# Side-chain changes in a nanobody against a Bradyrhizobium DUF6894 protein

Target, a DUF6894 domain-containing protein from Bradyrhizobium: MQTFYFDRKDGVPIRDRIGKQFSSDAEAIEYSKTLAAHFRKEAPAEPDLAIVVVSESGREIHREPVHPAAIS

Starting binder, a 121-residue nanobody: QVQLVETGGGLVQPGGSLRLSCTASGYTSRNYADNWVRQAPGKGLEWLSGITGSGGRTYYVDSVKGRFTISRDNAKNTLYLQMNSLQPDDTAVYFCARGFPDLPYIPLYYWGQGTQVTVSS

In silico complex, binder last:
């Protein structure tokens, strides 16, 4: 089990201060897609919003766009 | 912008009680899930309790079950934590933090400045 952080980024990042444990990077990445789906439903139109998956060591391992069709 | 302000902290003797309040400004008609989190001196953040936006479901970490009660008054846009049977190990800065409307366990991006609770004989 390893702790991952799920930062909210719309220009300047807002840090996930607590994190959540998963056994693999792949599981953490799948969870970020669940978060993005919730933000897609709940957030106002924020075309650059993304969930950034950060490993326990501080390395960015994935960036999940919340609104993939709205990026351009 | 959502702003969260905690009040009600203070000094209390072991076995005592306190009620913390958290008032949100910048409110919309949507009810958010809210949480209490604490940080003891020199320690990391510890999630304590969460409540759904409607108030229909409450969640607690095992160490506070039976002693702490989370509640909310949506008409006043206020979150409460009733803390009973306080012990010295409960000494910490207590924060309210706002999550998604339906999911109190996911990342908390909006935090108050915290209120100090000190339990000392």
């Amino acid at each position: 089990m390893q702790t991952f952080y799920f930062d909210r980024k719309d220009g300047v990042p807002i840090r996930d201060r607590i994190g959540k444990q998963f056994s693999s990077d792949a599981e953490a990445i799948e969870y970020s897609k669940t978060l993005a789906a919730h933000f897609r439903k709940e957030a106002p139109a924020e075309p650059d919003l993304a969930i950034v998956v950060v490993s326990e060591s501080g390395r960015e391992i994935h960036r999940e766009p919340v609104h993939p069709a709205a990026i351009s | 912008q959502v702003q969260l302000v905690e009040t009600g902290g203070g000094l209390v003797q072991p076995g005592g009680s306190l009620r913390l309040s958290c008032t949100a400004s910048g409110y919309t008609s949507r009810n958010y899930a809210d949480n209490w989190v604490r940080q003891a001196p020199g320690k990391g953040l510890e999630w304590l309790s969460g409540i759904t936006g409607s108030g229909g479901r409450t969640y607690y970490v095992d160490s506070v079950k039976g002693r702490f009660t989370i509640s909310r008054d949506n008409a006043k846009n206020t979150l409460y934590l009733q803390m009973n049977s306080l012990q010295p190990d409960d000494t910490a800065v207590y924060f309210c933090a706002r999550g998604f409307p339906d999911l109190p366990y996911i990342p908390l991006y909006y935090w108050g400045q915290g209120t100090q609770v000190t339990v000392s004989s």

The site on the target combined a helical face (Tyr31, Leu35, His38, Phe39, Lys41, Glu42), strand residues (Phe6, Asp7, Arg8, Lys20, Ile51) and a loop from Ile14 to Ile18. Numbering is sequential along each chain and follows no antibody scheme.

All structures and outcomes here were computed, and none was measured. Each step was made on, and compared with, the best design so far, called the template. The first template was the starting nanobody, which could not be reliably placed on the target.

## Step 1: Y109W

Binder Tyr109, in CDR3, had no assignable contacts and became tryptophan. The change was predicted to be affinity-neutral. The larger ring alone did not settle the binder's position, and it was not kept.

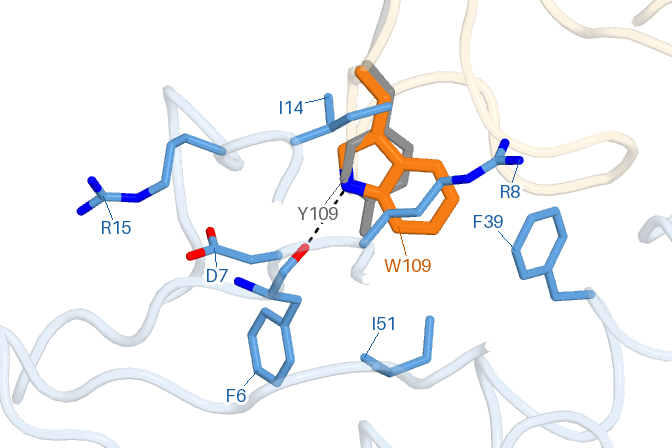
Y109W near target Phe6, Arg8, Ile14 and Phe39, with the old side chain gray, the new one orange and target residues blue. Here and below, any dashes link polar atoms that lie close in one sampled model; the text goes by what most predictions agree on, which may be fewer bonds.

## Step 2: P101R

Arginine replaced the binder's CDR3 Pro101, whose partners were also unknown. The computed binding verdict was steady. The variant still lacked a dependable pose, so the template stayed.

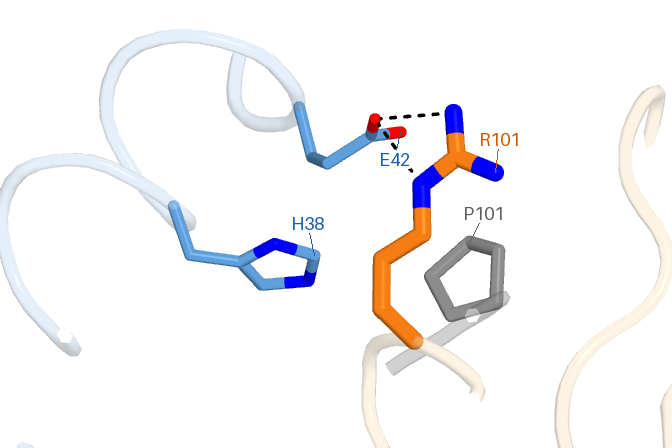
P101R beside target His38 and Glu42.

## Step 3: R30K

Binder Arg30, in CDR1 and without established contacts, became lysine. Against the template, predicted binding was judged equivalent. This swap preserved the positive charge, left the placement unresolved and was set aside.

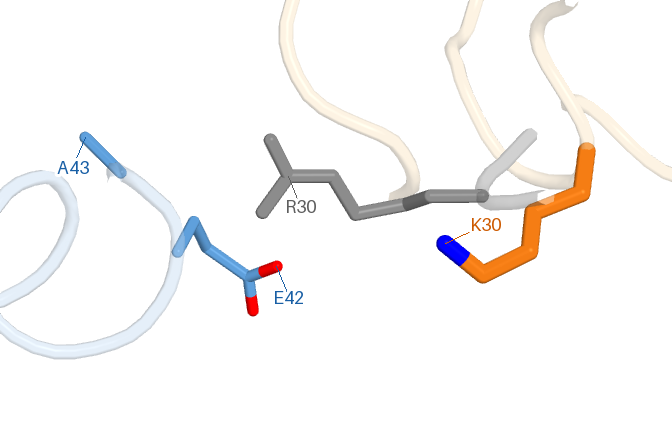
R30K with target Glu42 and Ala43.

## Step 4: F100Y

The binder's CDR3 Phe100, with no defined partners yet, gained a hydroxyl. What F100Y did, basically, was leave modelled binding as it was. No trustworthy pose emerged, and the starting design remained the template.

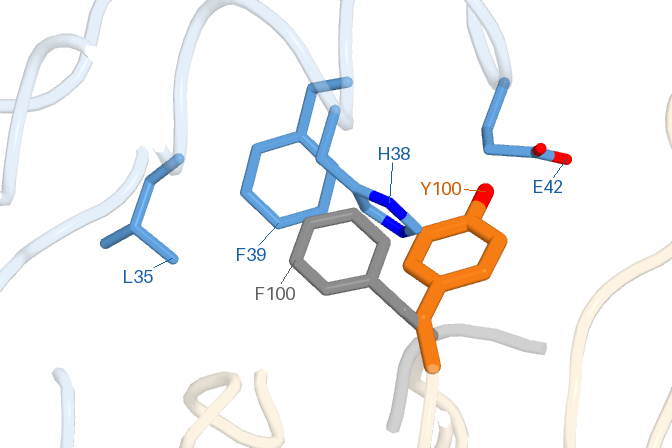
F100Y near target Leu35, His38 and Phe39.

## Step 5: I106T, P107A and Y109W

Binder Ile106, Pro107 and Tyr109, all in CDR3 and without reliable contacts, changed together. This variant was predicted to bind better and became the template.

A defined pose now appeared. Thr106 packed against target Tyr31 and hydrogen-bonded to it, while Ala107 grazed target Phe6, Asp16 and Leu35. Trp109 hydrogen-bonded to the target's Phe6 backbone and nestled among Asp7, Arg8, Ile14, Asp16, Phe39 and Ile51. An indole suits such a mixed pocket, offering a broad nonpolar face and an NH donor. Still, Y109W alone had made no clear difference, so one or both neighboring changes apparently mattered, perhaps by reshaping the loop.

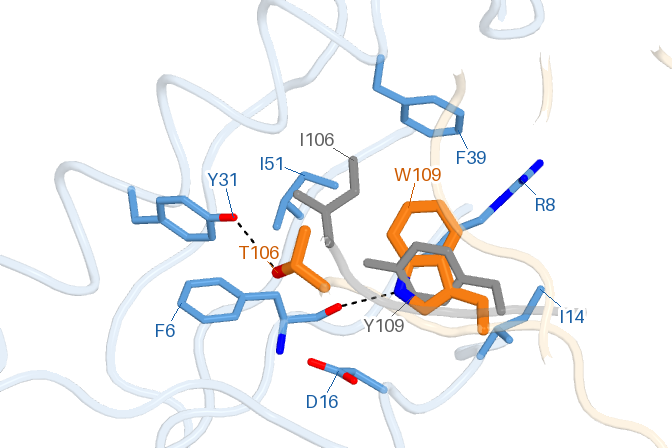
Y109W and I106T with target Phe6, Arg8, Tyr31 and Phe39.

## Step 6: T106S

Binder Thr106, which both hydrogen-bonded to and leaned on target Tyr31, became serine. Predicted affinity hardly moved. Serine kept the bond but lost the packing, suggesting that the methyl group contributed little. The template retained threonine.

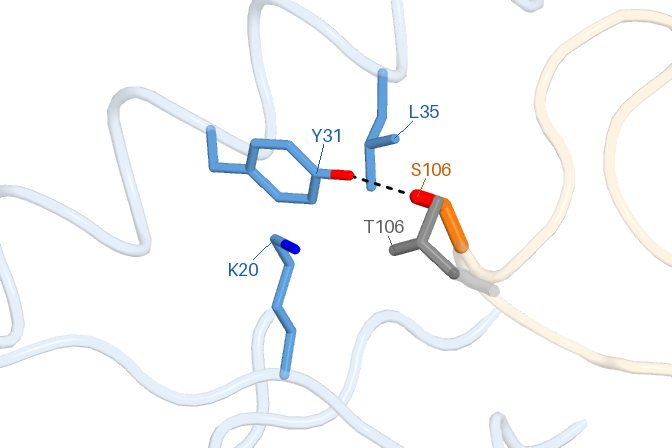
T106S near target Lys20, Tyr31 and Leu35.

## Step 7: Y110Q

Glutamine replaced the binder's CDR3 Tyr110, which hydrogen-bonded to target Arg8 and rested against Ile14. The prediction marked this as affinity-reducing, and tyrosine stayed. The variant's pose was uncertain. Glutamine can form hydrogen bonds too, but probably could not replace the ring's packing.

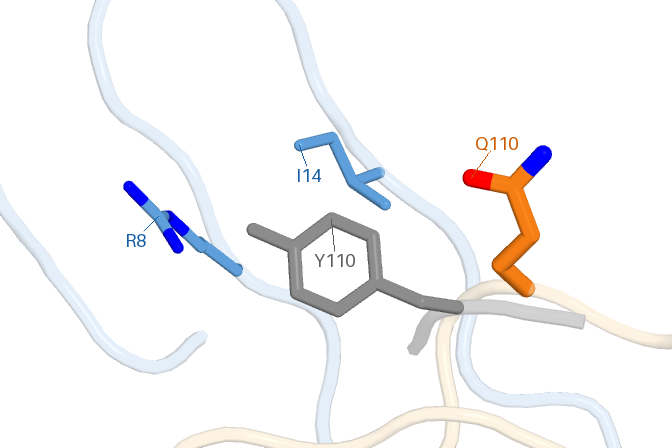
Y110Q with target Arg8 and Ile14.

## Step 8: L108F

Binder Leu108, a CDR3 residue lying against target Ile18, became phenylalanine. The modelled verdict was that binding worsened, so leucine remained. No reliable placement survived. Both residues are hydrophobic, so the larger, flatter ring may have fitted poorly beside the target loop.

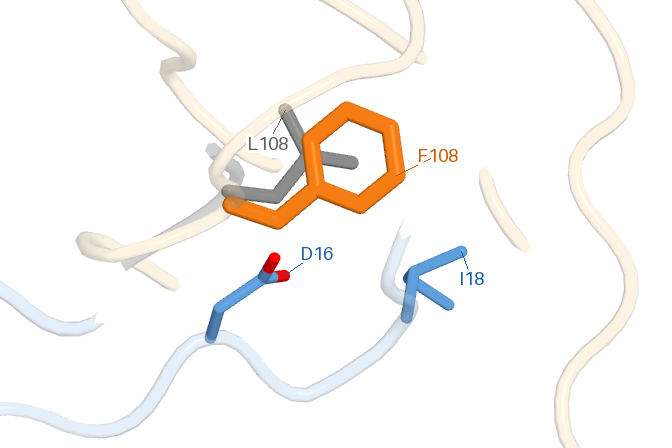
L108F beside target Asp16 and Ile18.

## Step 9: N31V, P101R and W109R

Three binder residues changed: Asn31 in CDR1, which brushed target Glu42; Pro101, which packed against that glutamate; and Trp109, which filled the pocket around target Phe39 and Ile51. Predicted binding was judged worse than the template's, and the variant was dropped.

The binder could no longer be placed with confidence. Putting a charged chain in the indole's place was a plausible cause, but this step did not separate the changes.

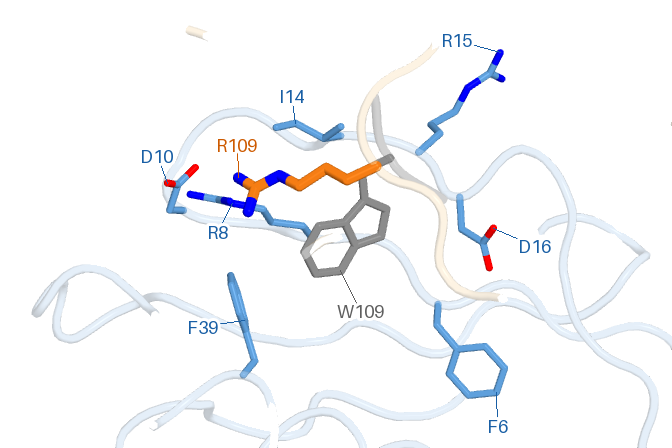
W109R laid onto the template's pose, near target Phe6, Arg8, Asp16 and Phe39.

## Step 10: F100L

Binder Phe100, which sat against Leu35, His38 and Phe39 on the target helix, became leucine. What this did was boost predicted binding by a large margin, making the variant the new template.

Leu100 kept the contacts with target Leu35 and Phe39 but not His38. Elsewhere, binder Thr106 lost its hydrogen bond to target Tyr31. These losses did not explain the gain, though a smaller, branched side chain may have seated more comfortably on the helix.

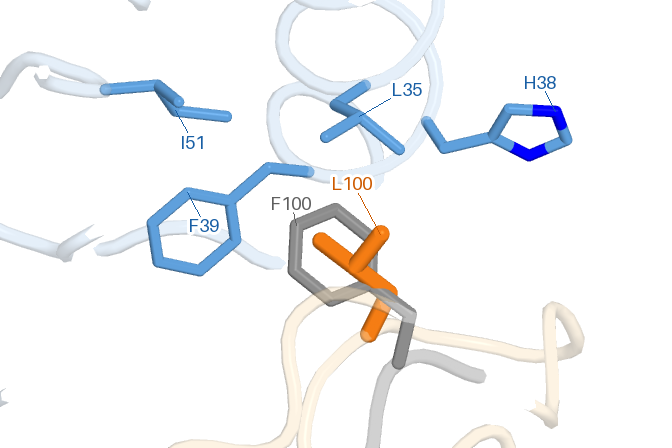
F100L with target Leu35, His38, Phe39 and Ile51.

## Step 11: P101A

Alanine replaced binder Pro101, which now lay against target Phe39 and Glu42. The resulting interface was expected to bind worse, and the change was discarded. Ala101 made a backbone hydrogen bond to Glu42 but gave up the packing, probably because a methyl offered too little surface.

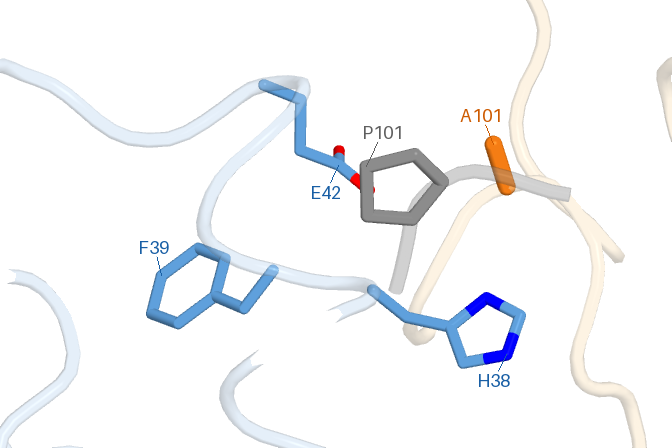
P101A near target His38, Phe39 and Glu42.

## Step 12: P101R

The same binder proline, still against target Phe39 and Glu42, became arginine. Computed affinity moved upward, and this variant became the template.

Arg101 made a backbone hydrogen bond to Glu42, as alanine had, but also packed against it. Binder Asp102 gained packing and a hydrogen bond with target His38, and framework Trp47 reached target Ile18. Meanwhile, binder Asn31 lost its hydrogen bond and packing with Glu42, and Leu100 left target Leu35.

No salt bridge appeared for Arg101, so the benefit more likely came from its long side chain and the shifted contacts. The same change had been neutral in step 2, presumably because there was no settled interface to improve.

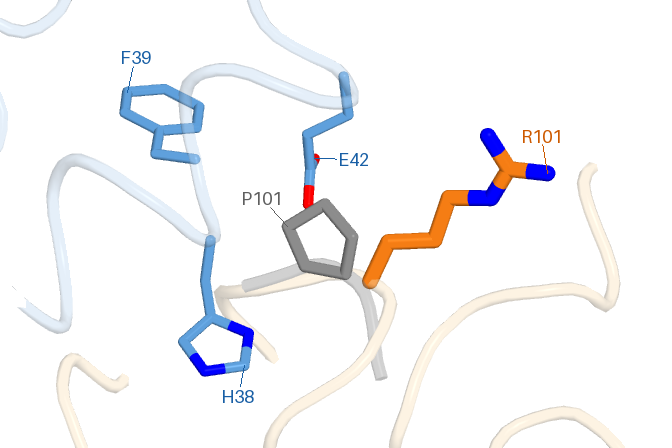
P101R with target His38, Phe39 and Glu42.

## Step 13: L100P

Binder Leu100, in contact with target Phe39, became proline. The change was predicted to be strongly affinity-reducing and was rejected.

Pro100 only skimmed target Leu35. Binder Asp102 lost its hold on target His38, and framework Leu45 replaced Trp47 against target Ile18. Proline likely lacked leucine's reach, and its constrained backbone may have disturbed the loop.

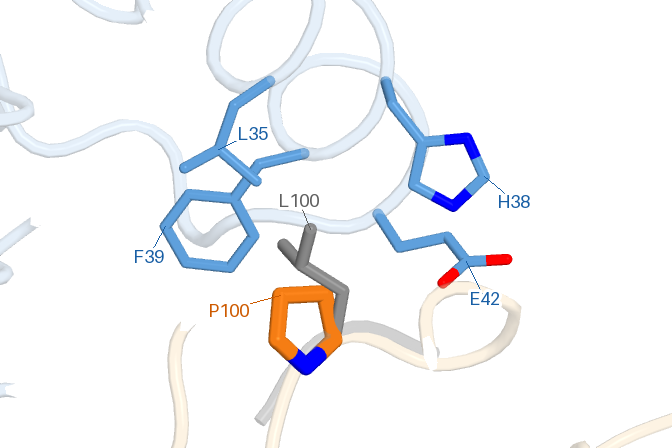
L100P beside target Leu35, His38, Phe39 and Glu42.

## Step 14: R101W, L108Y and Y110R

This step changed binder Arg101, which met target Glu42; Leu108, which touched target Ile18 and hydrogen-bonded through its backbone to Asp16 and Arg17; and Tyr110, which engaged target Arg8 and Ile14. The computed verdict was far worse binding, so the template stood.

The pose became unreliable. Steps 7 and 8 had suggested that positions 110 and 108 were sensitive, but no single change could be blamed here.

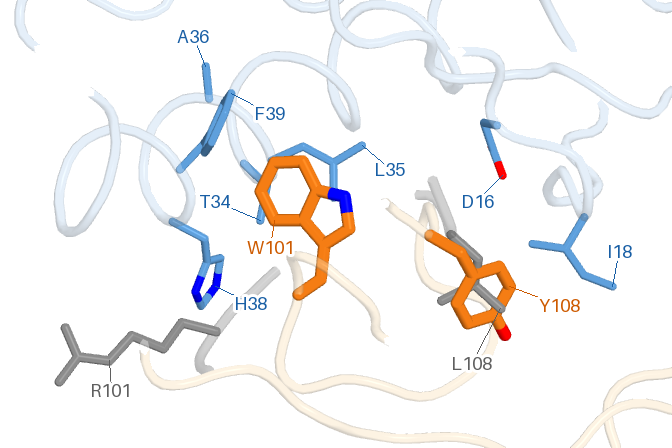
R101W and L108Y laid onto the template's pose, with target Asp16, Ile18, His38 and Phe39.

## Step 15: R101G

Glycine replaced binder Arg101, which held target Glu42 through packing and a backbone hydrogen bond. Modelled binding was judged much worse, and arginine stayed. No dependable pose remained. Removing the side chain probably cost packing, as with alanine, and may also have loosened CDR3.

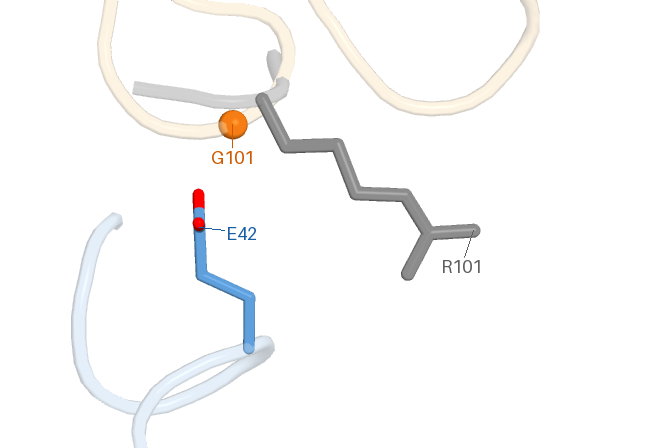
R101G overlaid on the template's pose, beside target Glu42.

## Step 16: R101I, D102Q and Y110P

Binder Asp102, which engaged target His38 and formed a salt bridge with Lys41, changed along with Arg101 (against target Glu42) and Tyr110 (against target Arg8 and Ile14). What the combination did was sharply reduce predicted binding, and it was not kept.

The new contacts could not be trusted. Losing the charge pair, the arginine's reach or the aromatic ring could each have contributed.

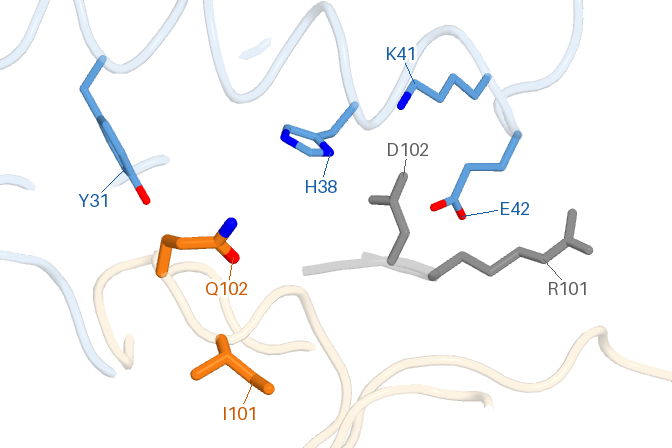
D102Q and R101I laid onto the template's pose, near target His38, Lys41 and Glu42.

## Step 17: G99I

The binder's CDR3 Gly99, in only faint contact with target Glu42, became isoleucine. Expected affinity moved steeply downward, and glycine was retained. The variant had no reliable placement. So slight a contact hardly explained the loss; more likely, the loop needed glycine's small size or backbone freedom.

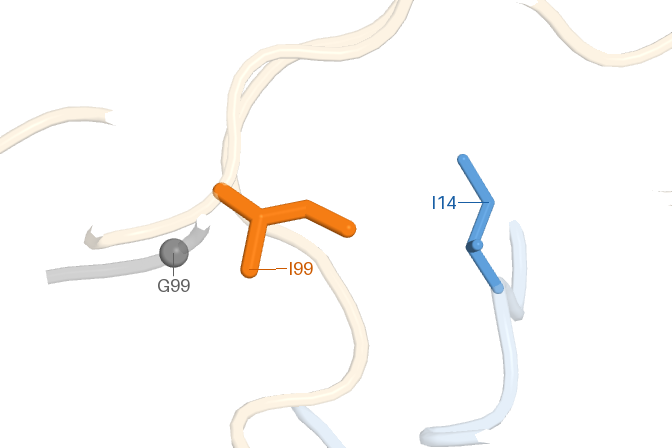
G99I with target Ile14.

## The final design and what the target wants

The best design came from step 12: QVQLVETGGGLVQPGGSLRLSCTASGYTSRNYADNWVRQAPGKGLEWLSGITGSGGRTYYVDSVKGRFTISRDNAKNTLYLQMNSLQPDDTAVYFCARGLRDLPYTALWYWGQGTQVTVSS

It carried F100L, P101R, I106T, P107A and Y109W, had a confidently modelled interface and was predicted to bind far better than the start.

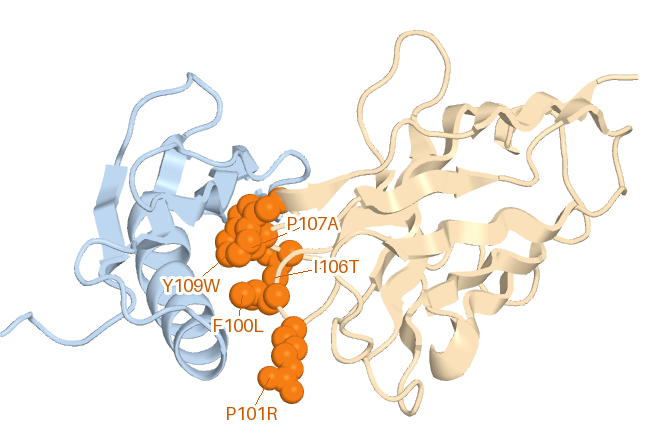
The final complex, with the target pale blue, the binder pale orange and side chains that differ from the start as orange spheres.

The predictions favored a CDR3 spanning the target's helix, strands and loop. Toward the strands and loop, they favored aromatics able to hydrogen-bond: Trp109 in the pocket by target Phe6, Phe39 and Ile51, and Tyr110 against target Arg8 and Ile14. Binder Leu108 supplied aliphatic packing and backbone bonds to the loop, while framework Val37, Leu45, Trp47 and Trp111 gathered around target Arg17 and Ile18.

Along the helix, the predictions favored leucine at binder position 100 against target Phe39, and arginine at 101 against Glu42. Binder Asp102 paired with target His38 and Lys41, with Leu103 also against His38, though neither was tested alone. Small residues at 106 and 107 accompanied the settled pose, and serine served about as well as threonine at 106.

The predictions argued against isoleucine's bulk at 99, proline or phenylalanine at 100, very small side chains at 101, an aromatic ring at 108 and loss of the ring at 110. Replacing Trp109 also looked risky, although that evidence came from a combined change.